Tuning a Minibinder Against a Methylomonas Protein

The binder covers a patch of beta strands and neighbouring loops, bordered by a helix, where greasy side chains lie among small polar ones. This surface belongs to a carboxypeptidase regulatory-like domain-containing protein from Methylomonas. All the structures and binding effects described here are computed, and none has been measured.

The target, possibly one domain of the full protein: MKLFHLAFMLPWIAYSFSAIADPAPLQPQIQGDVTFVSGGIGGDERDALQAVRADYNLSLLFSMQGTGEYFSDVAVRINDAKNQTVLDTVSDGPMLFAKLKPGRYRISAAHEGQEIRKTVTVDNKHRSPLSFTWPGD

The starting minibinder, 66 residues long: EDELLKILFRMQMAQDSEERRRTKKEAARRFKADPNGKEKFRKYLKEYPFVKFLMFEDEIEEILSD

Folding the sequences together gives this model.
């Protein structure tokens, strides 16, 4: 009988190695049951976000209309279907990823006092990208 | 010169998922019809991170496929 118990332990070791891609400039945060990360000001941060994007089921982008320029310091509030706030934060950059329980949410994003609201349904099988754009000047 | 890029900006500014879906279909058609469309799309993917943010991998592959 070959000893396949060693193969049973290898998944444990591989799990430990999944922390190898430490996003030192990007550190996940927790608010209640919501894990989130924000950033993306520079190309390295955007690459780091892309590398971990599959761990999240909601993706938010904050940008200027028609130019591709990005905004940071966007105030983000996410309410669940019971109108309870599950996330209330300020994004560190133009991109914010969040892991939410599957369901319907209302998302408010505000840049320099201008609020945009969107509704989204998230699940565990798909990313839900949302784009918030504000006029420039 | 910037007509292909303007379609991508329209995708960025879409107000709802239906408008974005329509704009993605138009973008794919226009990029595939342009003789240099794959080269231009690779350039815009690199230059404008919102494109990869808003398009799924299969949508991107459709444009870049031979």
């Amino acid at each position: 009988m070959k000893l396949f118990h060693l193969a049973f332990m290898l998944p444990w070791i591989a799990y430990s190695f999944s922390a190898i891609a430490d996003p030192a400039p990007l550190q996940p945060q927790i608010q209640g049951d919501v894990t989130f990360v924000s950033g993306g000001i520079g190309g390295d941060e955007r690459d780091a976000l892309q590398a971990v994007r599959a761990d999240y089921n909601l993706s938010l982008l904050f940008s200027m209309q028609g130019t591709g320029e990005y905004f940071s310091d966007v105030a983000v509030r996410i309410n669940d279907a019971k109108n309870q706030t599950v996330l209330d934060t300020v994004s560190d950059g133009p991109m914010l990823f969040a892991k939410l329980k599957p369901g319907r949410y209302r998302i408010s994003a505000a840049h320099e006092g201008q609020e945009i609201r969107k509704t989204v349904t998230v699940d565990n099988k798909h990313r839900s990208p949302l784009s918030f754009t504000w006029p420039g000047d | 010169e910037d007509e292909l890029l303007k379609i991508l900006f329209r995708m960025q500014m879409a107000q709802d998922s239906e408008e974005r879906r329509r704009t993605k279909k138009e973008a794919a058609r226009r990029f595939k019809a342009d003789p240099n469309g794959k080269e231009k799309f690779r350039k815009y993917l690199k230059e404008y991170p919102f494109v990869k943010f808003l398009m799924f991998e299969d949508e991107i592959e459709e444009i870049l496929s031979d």

At the start, the binder's first helix lays F9 against target G66 and T67, while Q12 hydrogen-bonds to target S63, S131 and the backbone of M64 and G66. Its fourth helix brings P49, F50, F53 and L54 to the surface. Each variant is compared with the baseline, the best design so far.

1. What does F53→V do in the binder's fourth helix? Predicted affinity falls. The phenylalanine nestles against target R53, S59, L60, L61, M95 and F97, and with valine the binder cannot be placed reliably. Valine is hydrophobic too, but probably too short to fill this site. The starting design remains the baseline.

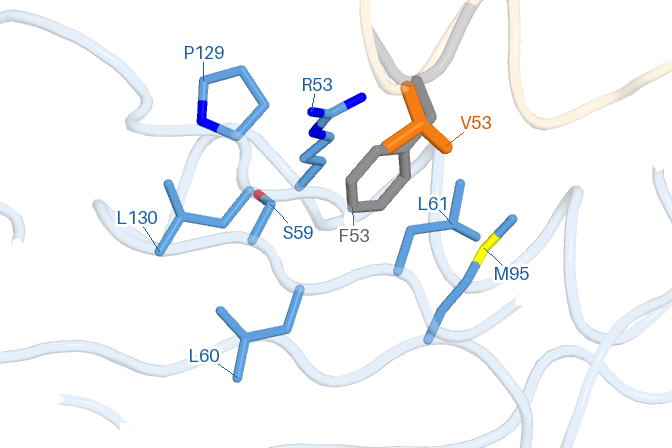
F53→V laid onto the earlier pose near target L61 and M95, with the old side chain gray, the new one orange and target residues blue. Only one of the repeated predictions is pictured each time, with dashes for its possible hydrogen bonds; some don't hold up in repeat predictions, and the text doesn't count them.

2. How does S17→D fare in the second helix? Computed binding goes up sharply, and this variant becomes the baseline. Serine has no lasting contact, whereas aspartate rests against target V120 and T121 and hydrogen-bonds to both the side chain and backbone of T121. The binder shifts, pairing its Q15 backbone with that of target T119. Binder Q12 gives up its bonds to target S63 and G66, bonds to K118 through its backbone, and now holds S131 with its side chain. The carboxylate seems to anchor the binder along this strand.

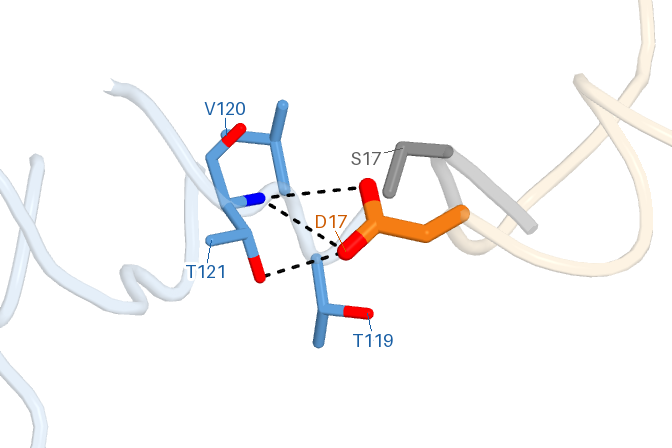
S17→D beside target T119, V120 and T121, with the old binder laid onto the new pose.

3. What about D17→W at the same spot? It is predicted to bind far worse, so aspartate stays. Tryptophan finds no stable partner, and the bonds to target T121 vanish. The pose shifts again, with binder Q15 releasing target T119 and Q12 returning to target S63. This supports the idea that aspartate holds the newer arrangement together.

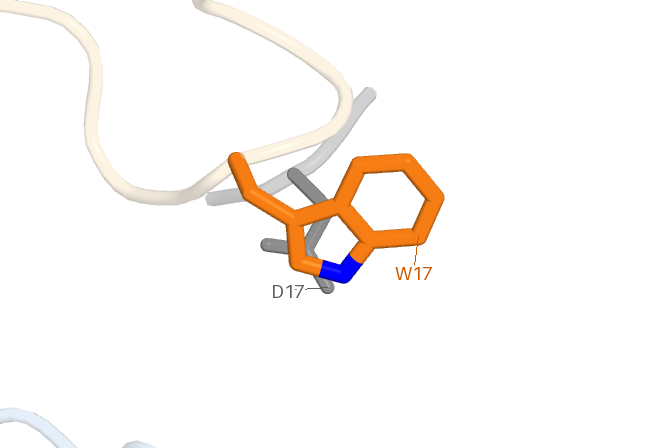
D17→W with the old binder laid onto the new pose and no target residue near enough to draw.

4. Does adding a hydroxyl through F53→Y matter? The mutation is predicted to be severely damaging. Phenylalanine still occupies its original site and now also touches target P129, but tyrosine leaves no trustworthy binding arrangement. The site may lack room for the hydroxyl, or a partner to repay the cost of burying it.

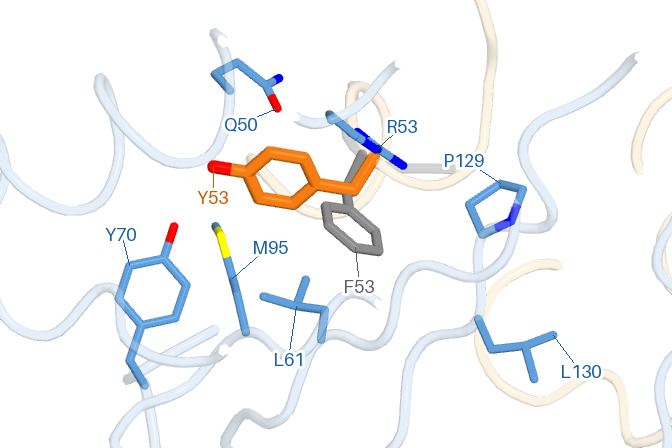
F53→Y laid onto the earlier pose, among target residues including R53, L61, Y70 and M95.

5. What follows from Q12→T in the first helix? Computed binding drops steeply. Glutamine bonds to target K118 and S131 and leans on T133, while the threonine variant has no well-defined position on the target. Threonine can also hydrogen-bond, but it probably lacks the reach, and its branched shape is less suited to a helix.

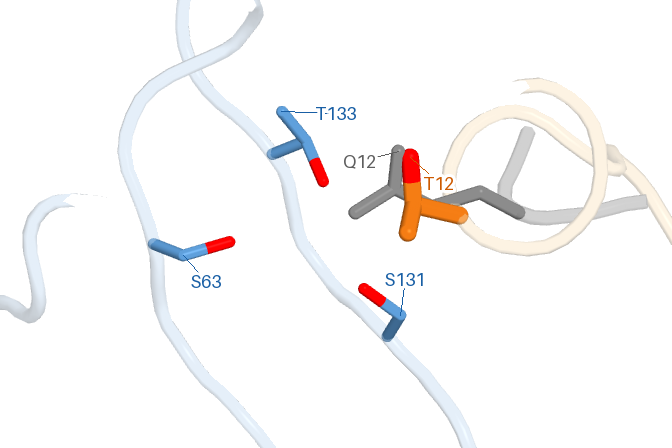
Q12→T with target S63, S131 and T133.

6. How does the charge reversal R20→E play out in the second helix? It is predicted to impair binding greatly. Arginine lies along target V120 and L130 and donates a hydrogen bond to the T119 backbone. Glutamate is shorter and its carboxylate cannot donate that bond, which may be why the modelled complex becomes uncertain.

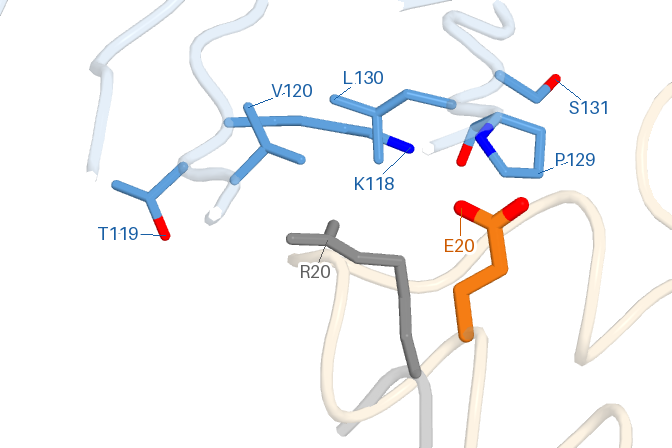
R20→E near target K118, T119, V120 and L130.

7. What happens with F50→Y in the fourth helix? Predicted affinity falls a long way. Either ring only grazes target L61 and S131. Elsewhere, binder F56 loses target P129, while binder F9 and P49 gain contacts with target Q65 and Y70, respectively. These small changes do not readily explain so large a loss.

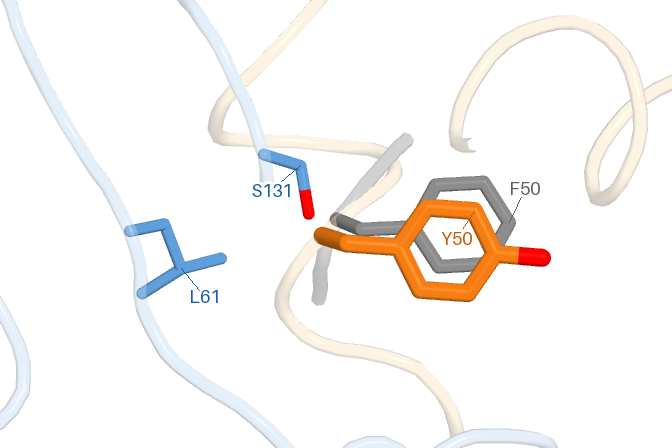
F50→Y beside target L61 and S131.

8. Does Y48→M, in a binder loop, make a difference? Computed binding goes down, and tyrosine is kept. Its light touch on target G66 disappears with methionine, although binder P49 picks up target Y70. The ring might help shape the loop, but the contacts leave the cause unclear.

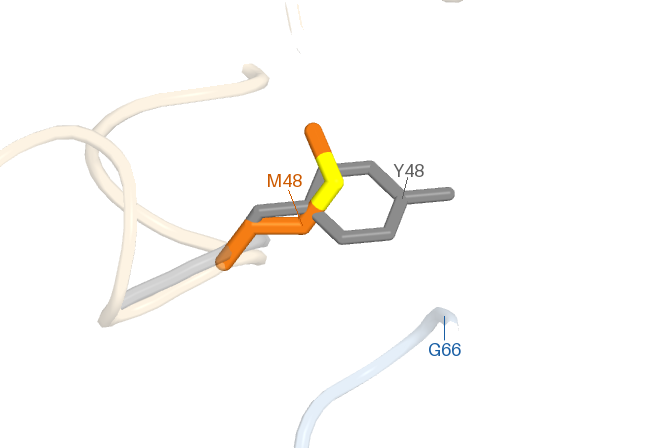
Y48→M near target G66.

9. What does F56→Y do in the loop after the fourth helix? It is predicted to improve binding, and it joins D17 in the baseline. Tyrosine keeps the ring's contacts with target R127 and P129, adds H126, and hydrogen-bonds to the S128 backbone. The likely benefit is a hydroxyl that finds a partner in this target loop without sacrificing any packing.

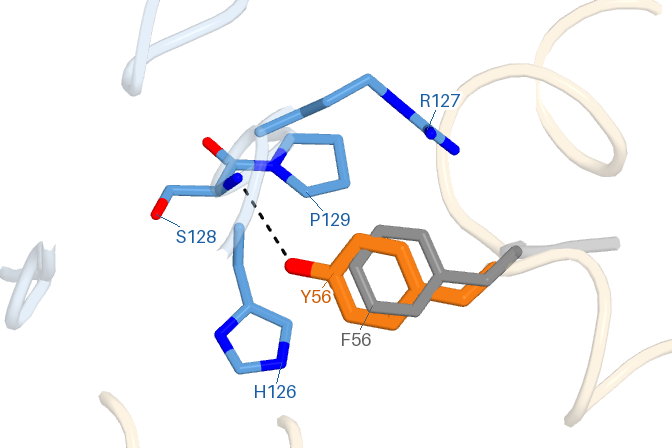
F56→Y against target H126, R127, S128 and P129.

10. With Y56 in place, how does F53→Y fare? Once again it is predicted to bind far worse. Phenylalanine's seat against target L61, M95 and F97 gives way to an unreliable placement of the binder. The same added hydroxyl thus has opposite effects at binder positions 53 and 56, presumably because their surroundings differ.

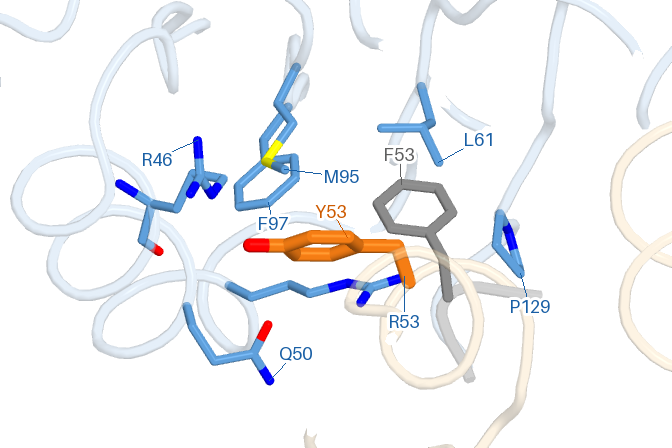
F53→Y among target R53, L61, M95, F97 and P129.

11. What comes of lengthening the acid with D17→E? Predicted affinity falls sharply. Glutamate loses the hold on target V120 and T121 and merely brushes P129 and L130. Binder Q15 lets go of target T119, and Q12 returns to target S63, M64 and G66. Since the charge is unchanged, aspartate's exact reach appears to be what counts.

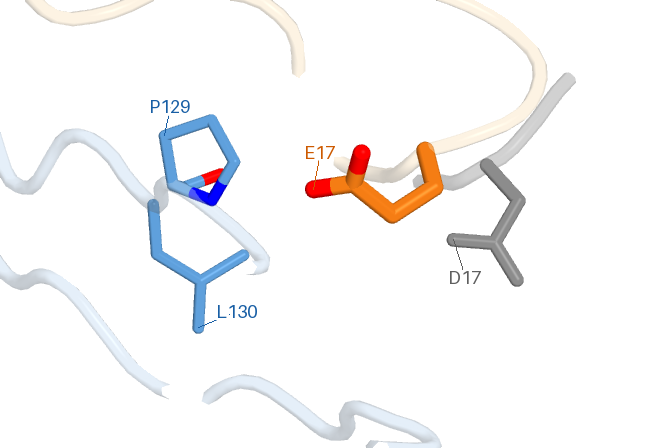
D17→E near target P129 and L130, with the old binder laid onto the new pose.

12. How does the fourth helix respond to L54→V? The mutation is predicted to be tolerated, with binding about level, and the baseline keeps leucine. Leucine sits against target P129, L130 and S131, whereas valine only skims P129 and S131. The fuller packing apparently adds little.

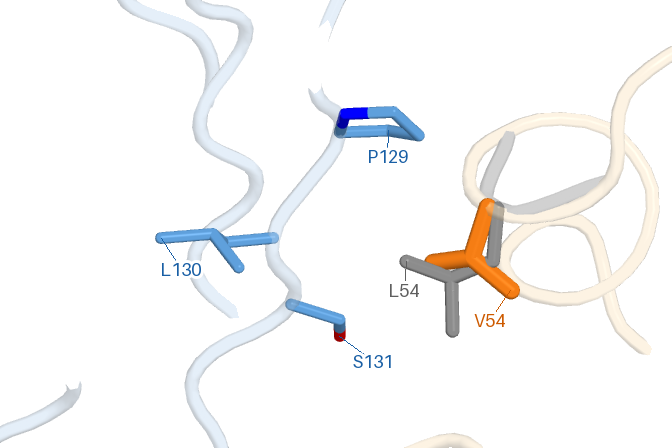
L54→V beside target P129, L130 and S131.

13. What about M55→D in the adjoining loop? Computed binding goes down heavily. Methionine makes only glancing contact with target R127, yet with aspartate the binder has no dependable pose, despite that nearby positive charge. So faint a contact does not account for the result, though a change in the binder's own loop could.

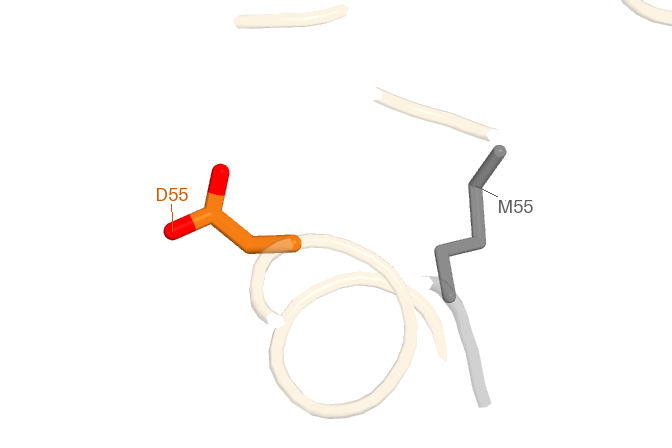
M55→D laid onto the earlier pose, with no target residue close enough to show.

14. Does M13→N in the first helix change anything? Predicted affinity is essentially unchanged, and the mutation is not carried forward. Methionine lightly touches target Q65, K118 and T133, and asparagine still brushes K118 and T133. The position seems peripheral enough to take either a greasy or a polar side chain.

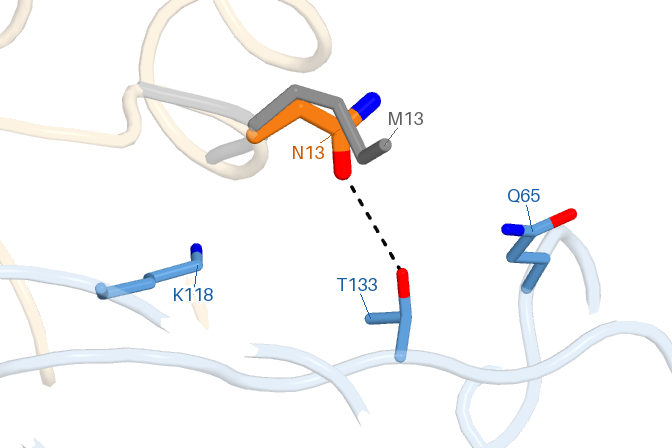
M13→N with target Q65, K118 and T133.

15. What does introducing a charge with L54→R do? This variant is predicted to bind much worse. Leucine lies against target P129, L130 and S131, but no convincing complex emerges with arginine. A long, charged side chain is probably hard to accommodate where compact leucine and valine both fit.

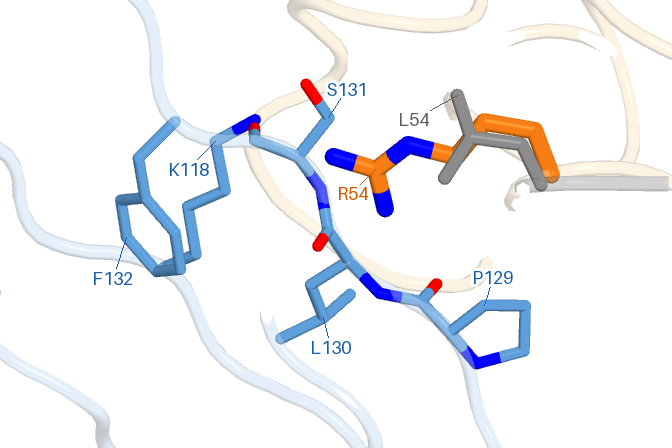
L54→R laid onto the earlier pose near target K118, P129, L130 and S131.

16. How does an aromatic ring fare there, in L54→F? It is predicted to be strongly damaging, so leucine stays. The packing on target P129, L130 and S131 again gives way to an uncertain pose. Because phenylalanine is hydrophobic and uncharged, bulk is the simplest explanation that also fits the arginine and valine variants.

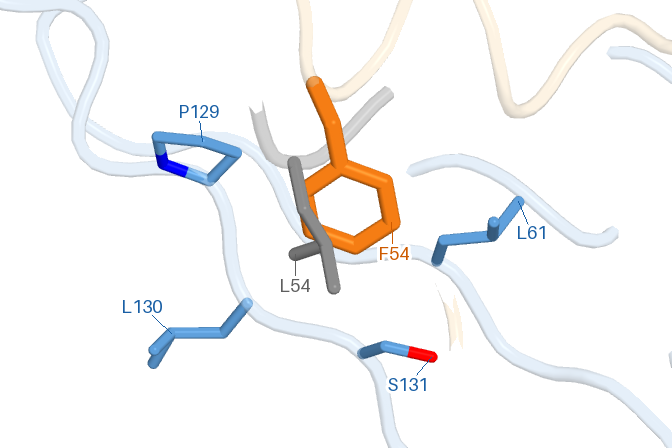
L54→F among target L61, P129, L130 and S131.

The best design overall carries S17→D + F56→Y and is predicted to bind far better than the start, with a confidently modelled interface.

Its sequence: EDELLKILFRMQMAQDDEERRRTKKEAARRFKADPNGKEKFRKYLKEYPFVKFLMYEDEIEEILSD

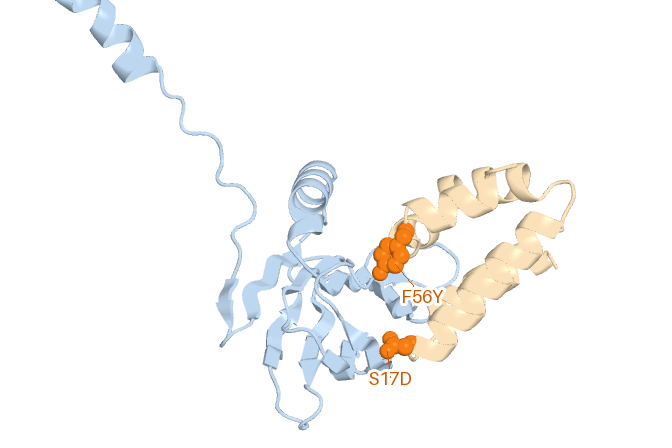
The final complex, with the target pale blue, the binder pale orange and the side chains from S17→D + F56→Y as orange spheres.

For this target, the predictions favor a hydrophobic anchor supported by precisely placed hydrogen bonds. The anchor is phenylalanine at binder position 53, set against target L61, M95 and F97, with a compact leucine or valine next door at 54. Along the target strands, the binder does best with a short aspartate at 17 for T121, arginine at 20 for the T119 backbone, and glutamine at 12 for S131. Tyrosine at 56 engages the target loop around S128, where binder E57 also forms a salt bridge with target R127.

The predictions argue against shrinking or hydroxylating binder F53, enlarging D17 or L54, shortening Q12, and reversing the charge of R20. They also favor keeping binder Y48, F50 and M55. Although M13 accepts asparagine, a light contact alone is no assurance that a position is free to change.